# A minibinder interface with a lactococcin 972 family bacteriocin

The target is a lactococcin 972 family bacteriocin from Micrococcaceae.

Target sequence: MSPAEGGTWNFGVTGGVHLYSDYFNQNVCHGTSTQNDWGYSSSPNMAANSWANNAQATTSFQNNRAYYRLC

Starting binder sequence: SSPEEAEEDDEDPNIRAATAKAVTPENAEAHRAELQAVLAKASPKEKRQFKKMIKLIIRKAKKEGKPELVRIYQEFLKVVEAAEAS

The two are predicted to dock like this:
């Protein structure tokens, strides 16, 4: 996916088990996180030009949200 | 109605959100195939973690009266069990 702030953002549900969000930005520090009905998980802030990766162990049946952030 | 600008406001320049699609009958086979590929690279601990979570999801789907999801996740459980055996 091509986010408006630049970089590359991949998110989804792997086999109905992991809700994930991965974000890379070559220009600015950034992070990524996930939220659903069952919990919340967040990556640490990552320096520019590195991947931020985040997944939580369980997807819910709805309200599976992925986020990226700039710092 | 479909108000382009008003419904999903992302005015915060530092945070963006999107909704990931949950498993449905329409996308179940794609998720199953992806799960199988991920498990081929997974450690034994990760495989056990997948199995535990899928069993929990089945229990919740039964409790919420979602029999199609029960059947879908039971198939996913077979994928994990096969990967554990290999």

All structures and outcomes here are computed predictions rather than measurements, and real binding may differ.

## Helix 2 and the paired strand

The variant E64Q leaves predicted affinity about level with the starting design, which remains the template for further edits. Binder Glu64, in helix 2, rests against target Phe61, and glutamine does the same. The negative charge therefore seems unimportant to this contact.

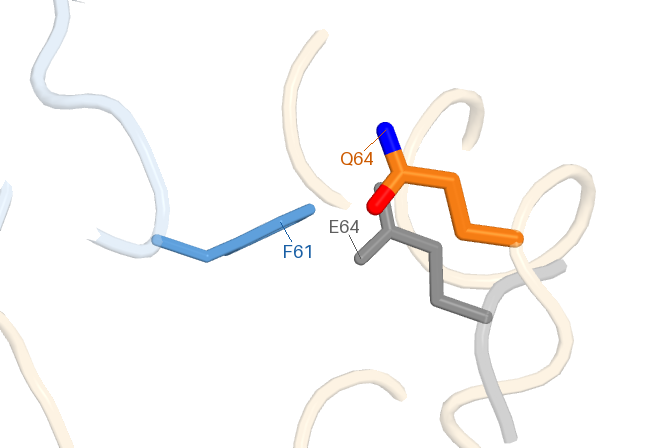
E64Q beside target Phe61, with the old side chain in gray, the new one in orange and target residues in blue. Dashes in these pictures mark polar contacts in a single prediction; the description keeps to bonds found in a majority of the models.

R16E/K60I has an essentially neutral predicted effect and is not kept. On the binder's strand, Arg16 forms a salt bridge with target Glu5 and a backbone hydrogen bond with target Tyr68. Glutamate loses the bridge, keeps the backbone bond and touches target Trp9. In helix 2, Ile60 meets target Trp38 and Phe61, as lysine does. The salt bridge appears dispensable, although other changes could mask its loss.

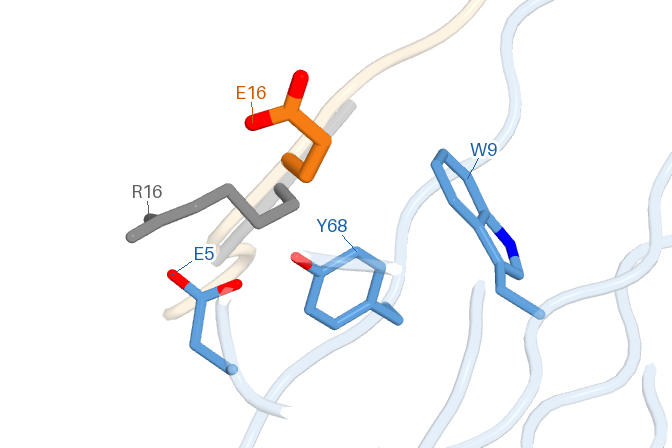
R16E with target Glu5, Trp9 and Tyr68.

With R16G/V38P, predicted affinity again holds roughly steady, and the template stays. Glycine gives up all side-chain contacts at binder position 16 but preserves the backbone bond to target Tyr68, while binder Ile15 gains contacts that may compensate. In helix 1, proline removes only a glancing contact with target Thr14. Backbone pairing seems to matter more here than the arginine side chain.

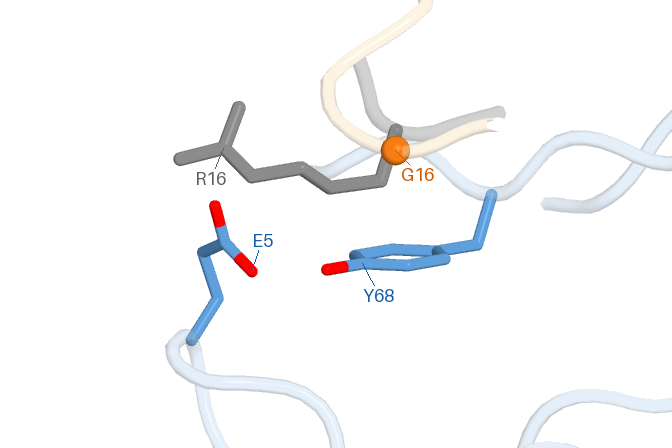
R16G with target Glu5 and Tyr68.

F50L/A61F is a poorer predicted binder and is set aside. In the template's helix 2, Phe50 lies against target Val17 and His18, and Ala61 against target Phe61. The variant cannot be placed reliably on the target, so its contacts are unknown. Losing an aromatic surface at one site or crowding the other could be responsible.

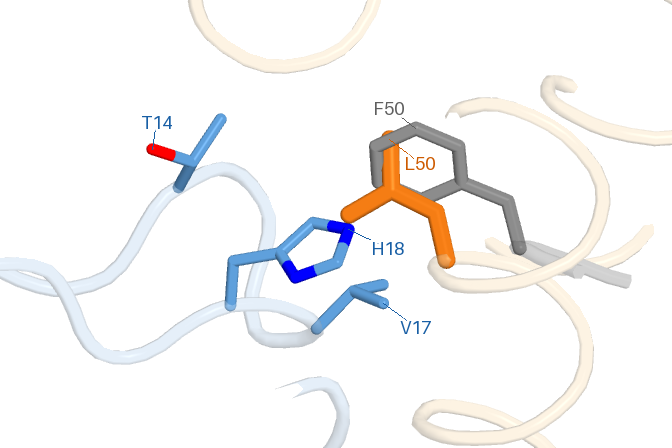
F50L laid onto the earlier design's pose, with target Thr14, Val17 and His18.

With R16W, predicted affinity rises, and this variant becomes the template. Tryptophan keeps the strand's backbone bond to target Tyr68 and contacts target Glu5, Tyr68 and now Leu70. Its broad ring plausibly covers the nonpolar tyrosine and leucine surface better than arginine, glutamate or glycine can. As a lone edit, it shows that this exchange more than repays the lost salt bridge in the prediction.

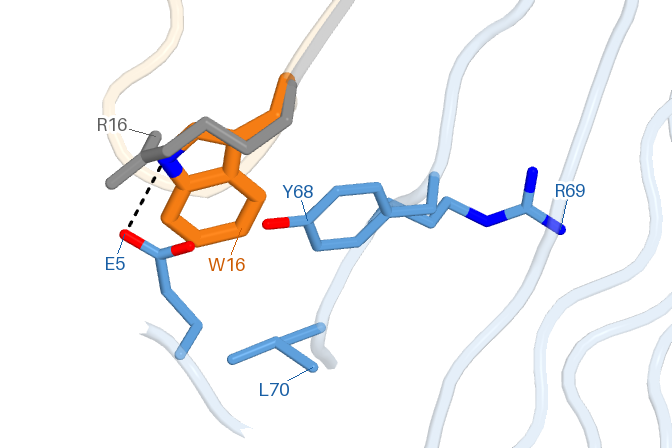
R16W with target Glu5, Tyr68, Arg69 and Leu70.

## The helices around target Val13 to His18

The predicted effect of E7F/H31K is negative, so neither edit is retained. Binder His31, in helix 1, fits against target Val13, Gly15 and Gly16 and hydrogen-bonds to the Gly16 backbone. Lysine only grazes these residues. Glycines leave the backbone exposed, which may suit a compact polar ring better than a flexible chain. Binder loop position 7 only brushes target Arg65 before and after, making H31K the likelier cause, though binder Thr19 also loses its hydrogen bond to that arginine.

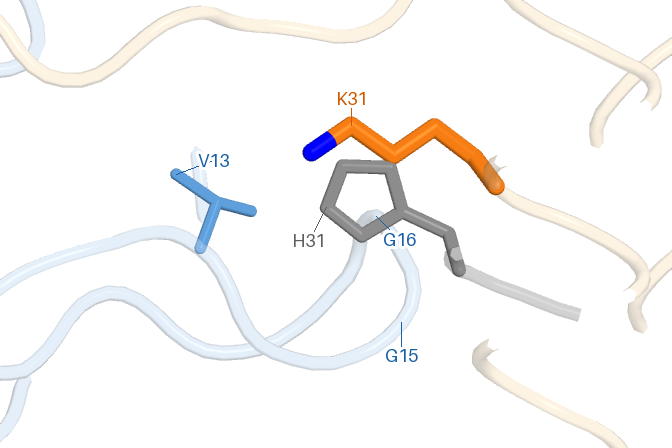
H31K with target Val13, Gly15 and Gly16.

V38F/I57P makes predicted affinity fall sharply and is discarded. Binder Ile57 normally sits against target Thr58 and Phe61, whereas Val38 in helix 1 hardly reaches target Thr14. No dependable arrangement emerges for the variant complex. Proline lacks the amide hydrogen needed within a helix, so distortion of helix 2 is a reasonable explanation, but the bulky Phe38 may contribute.

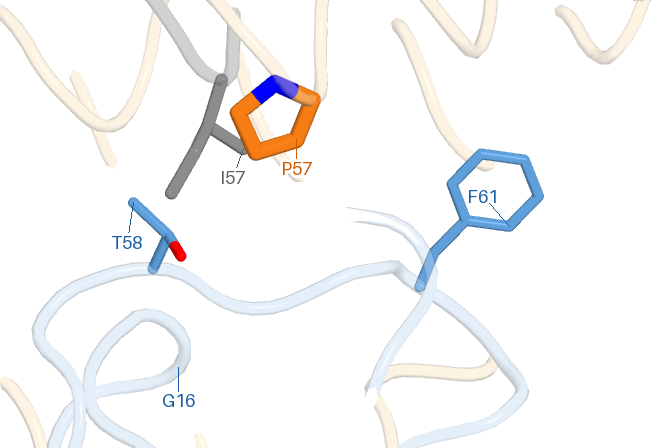
I57P with target Gly16, Thr58 and Phe61.

I54T gives a poorer predicted binder, leaving the template in place. Ile54 in the binder's helix 2 makes a hydrophobic contact with target Val17, which the smaller, polar threonine scarcely maintains. Binder Ile57 picks up a contact with that valine, apparently without making up the difference. Position 54 seems to need a nonpolar side chain with enough reach.

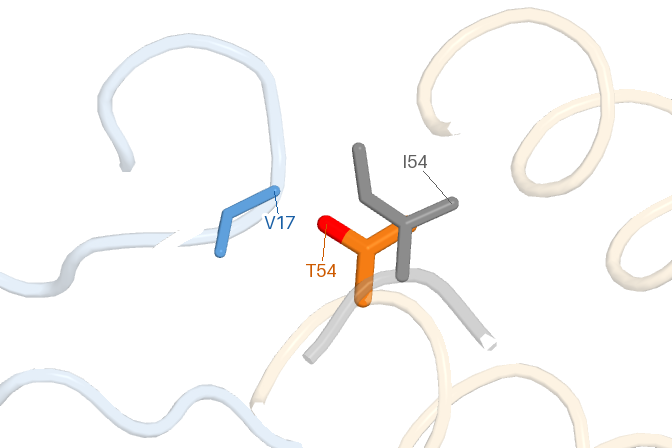
I54T with target Val17.

S2N/F50Y is a better predicted binder and becomes the template. Binder position 2 has no lasting contact with the target in either form. In helix 2, Tyr50 preserves the aromatic contact with target Val17 and His18, and binder Lys60 regains a contact with target Trp38. The tyrosine is the more likely contributor, but its hydroxyl forms no evident hydrogen bond to the target, so the contacts do not fully explain the gain.

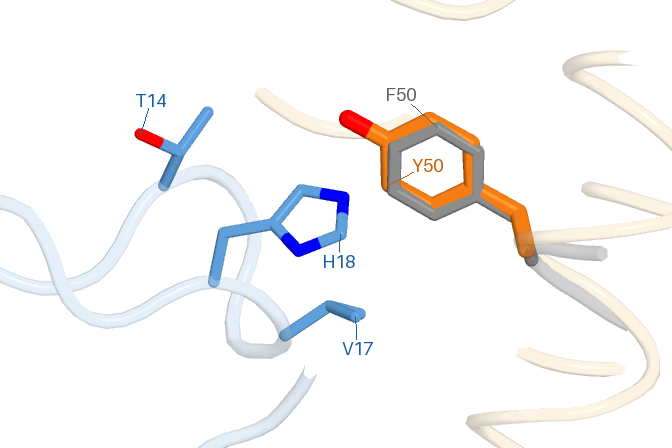
F50Y with target Thr14, Val17 and His18.

## The end of the strand and the adjoining loop

A20V/K60R has a strongly positive predicted effect, and both edits enter the template. Just beyond the binder's strand, Ala20 touches target Phe11 and Gly12 and shares a backbone hydrogen bond with target Asn64. Valine keeps these interactions and extends its packing to target Leu19, Asn64, Arg65 and Ala66, as though filling a hollow that alanine leaves open.

In helix 2, Arg60 retains lysine's contacts with target Trp38 and Phe61 and adds a hydrogen bond to target Thr58. Its flat guanidinium group is well suited to donating hydrogen bonds beside aromatic rings. Each edit offers a plausible benefit, and their shares cannot be separated.

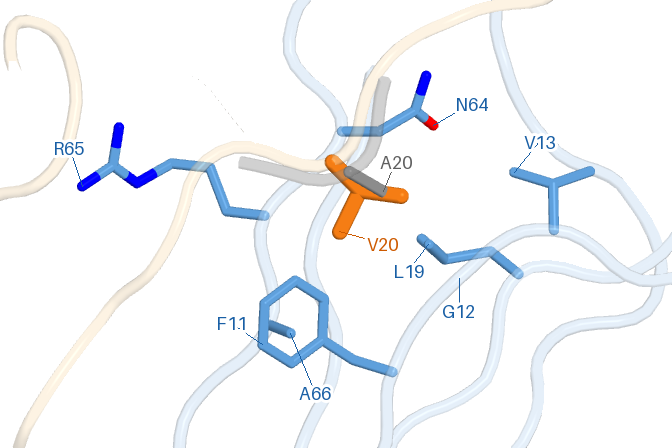
A20V with target Phe11, Gly12, Val13, Leu19, Asn64, Arg65 and Ala66.

Predicted affinity falls steeply with A22K, which is not kept. Ala22, in the same binder loop, lies at the edge of contact with target Ser60, Phe61 and Asn64. Lysine instead lies against target Gln62. A long, charged side chain may be hard to accommodate so near this target loop, though the contacts alone do not account for so large a loss.

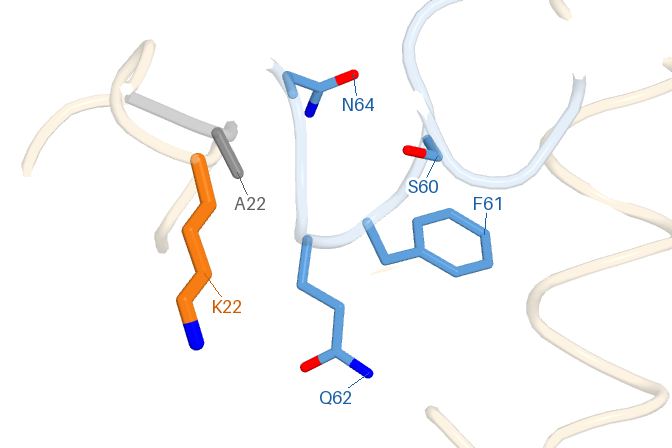
A22K with target Ser60, Phe61, Gln62 and Asn64.

T19D/A61I is a poorer predicted binder, and the template stands. On the binder's strand, Asp19 turns a marginal contact with target Arg65 into a salt bridge. In helix 2, Ile61 still touches target Phe61, but binder Ile57 loses that ring and binder Arg60 loses its hydrogen bond to target Thr58. Extra bulk at position 61 may displace its neighbors, outweighing the new charge pair. This would also fit the variant containing A61F, although neither edit is tested alone.

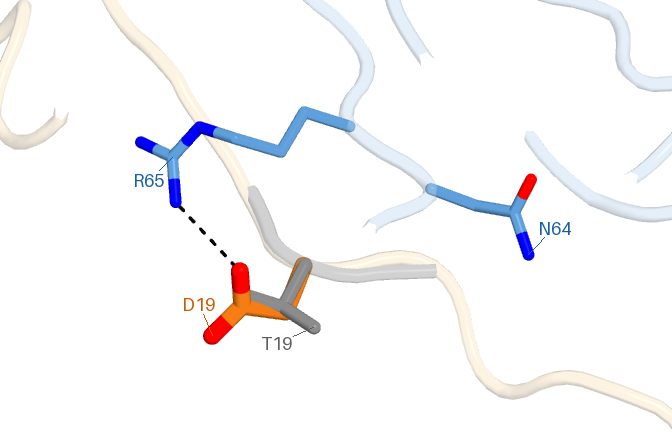
T19D with target Asn64 and Arg65.

## The strand and the face of helix 2

For W16L/E64W, the predicted effect is strongly negative, and both edits are dropped. Leu16 keeps the strand's backbone bond and packing with target Tyr68 but loses tryptophan's contacts with target Glu5 and Leu70. In helix 2, Trp64 only skims target Trp38 and Phe61, whereas glutamate rests against the latter. Binder Val20 also loses target Ala66. Reduced coverage at either edited site could explain the decline.

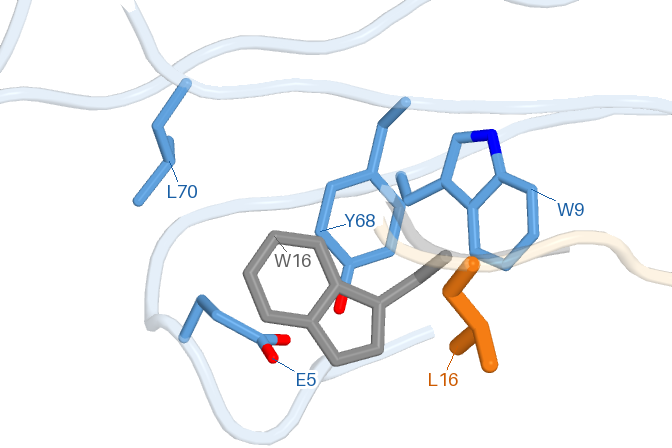
W16L with target Glu5, Trp9, Tyr68 and Leu70.

L35H/I57H is a much poorer predicted binder and is not carried forward. In helix 1, His35 keeps leucine's contact with target Gly15 and adds a hydrogen bond to its backbone. In helix 2, His57 stays against target Phe61, trades target Thr58 for Val17 and hydrogen-bonds to target Thr59. Meanwhile, binder His31 loses its hold on target Gly16, and binder Glu34 its packing against target Gly15. The new bonds probably fail to repay the burial of polar rings and the disturbance to their neighbors.

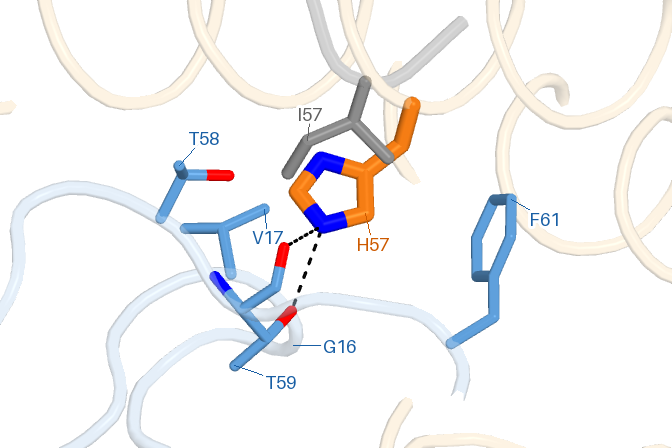
I57H with target Gly16, Val17, Thr58, Thr59 and Phe61.

T19L/M53L leaves predicted affinity about unchanged, so the template is retained. Leu19 on the strand makes fuller contact with target Arg65 than threonine does. Leu53 in helix 2 meets the same target residues as methionine: Val17, Ala57 and Thr58. This patch appears to accept either hydrophobic side chain, and the added contact at position 19 brings no evident benefit.

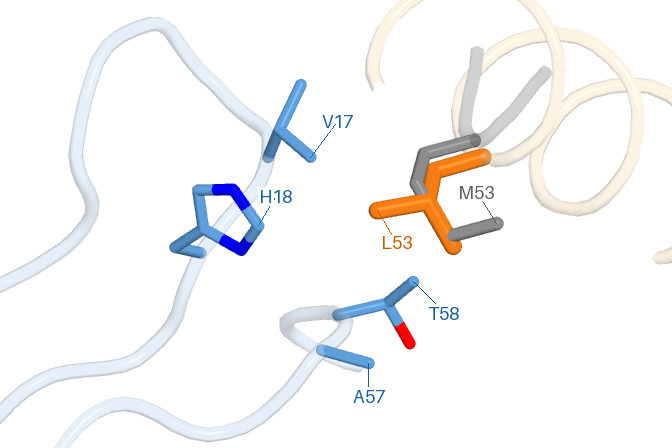
M53L with target Val17, His18, Ala57 and Thr58.

## The binder's loops

With V20L/A22N, predicted affinity falls, and the variant is set aside. Binder Leu20 keeps the backbone bond to target Asn64 and reaches target Val13, but loses valine's contacts with target Leu19, Arg65 and Ala66. The longer side chain may fit the hollow less well. However, binder Asn22 touches target Gln62, just as the unfavorable lysine does, so either edit could be responsible.

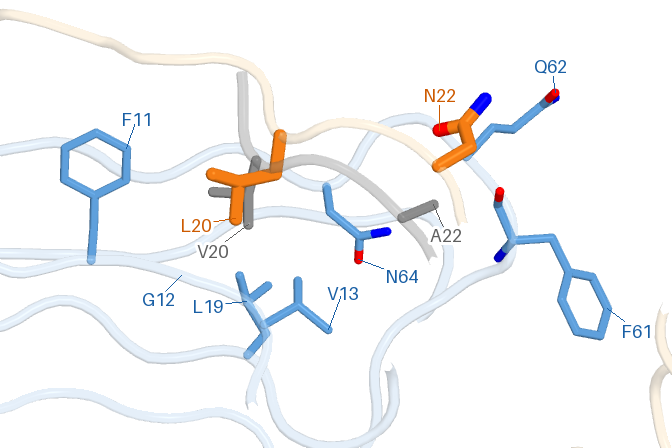
V20L/A22N with target Phe11, Gly12, Val13, Leu19, Phe61, Gln62 and Asn64.

The predicted effect of E5I/E7D is roughly neutral, and the template is unchanged. Both edits lie in the binder's N-terminal loop, where position 5 makes no persistent target contact with either side chain. Shortening binder Glu7 to aspartate removes the salt bridge it makes with target Arg65 in this template, suggesting that the pair contributes little.

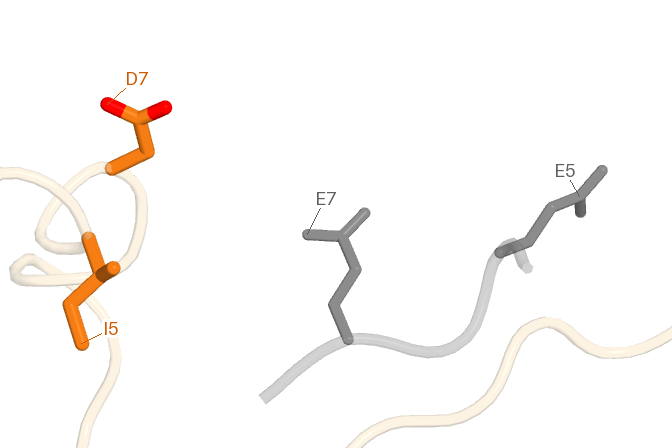
E5I/E7D with the old binder laid onto the new pose and no target residue close enough to be drawn.

## The whole interface

The best design is the template established by A20V/K60R. It carries S2N/R16W/A20V/F50Y/K60R and is a far better predicted binder than the starting design, with a confidently modelled interface.

Final binder sequence: SNPEEAEEDDEDPNIWAATVKAVTPENAEAHRAELQAVLAKASPKEKRQYKKMIKLIIRRAKKEGKPELVRIYQEFLKVVEAAEAS

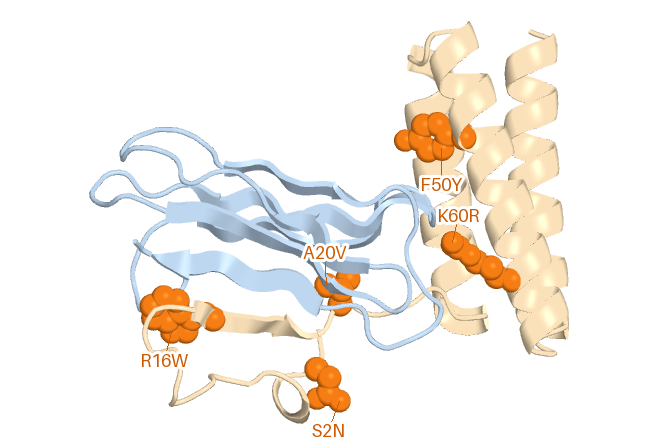
The final complex, with the target in pale blue, the binder in pale orange and side chains that differ from the start as orange spheres.

The predictions favor a binder whose strand and flanking residues pair with the backbone of target Asn64, Ala66, Tyr68 and Leu70. Along this segment, they favor tryptophan at position 16 to cover target Tyr68 and Leu70, a compact valine at 20 near target Phe11 and Leu19, and a small alanine at 22.

On the binder's helices, the preferred arrangement places His31 against the target's Gly15 and Gly16, and Tyr50, methionine or leucine at 53, and Ile54 around target Val17. Binder Ile57, Arg60 and a small Ala61 gather around target Phe61, with the arginine also bonding to target Thr58. The preferences at 16, 22 and 54 rest on single edits, while the others are inferred from pairs.

The predictions argue against larger residues at 22 and probably 61, polar replacements at 54 and probably 35 and 57, and proline within helix 2. Salt bridges to target Glu5 or Arg65 appear to offer little, and added polar contacts bring no net predicted benefit in the variants where close packing is lost.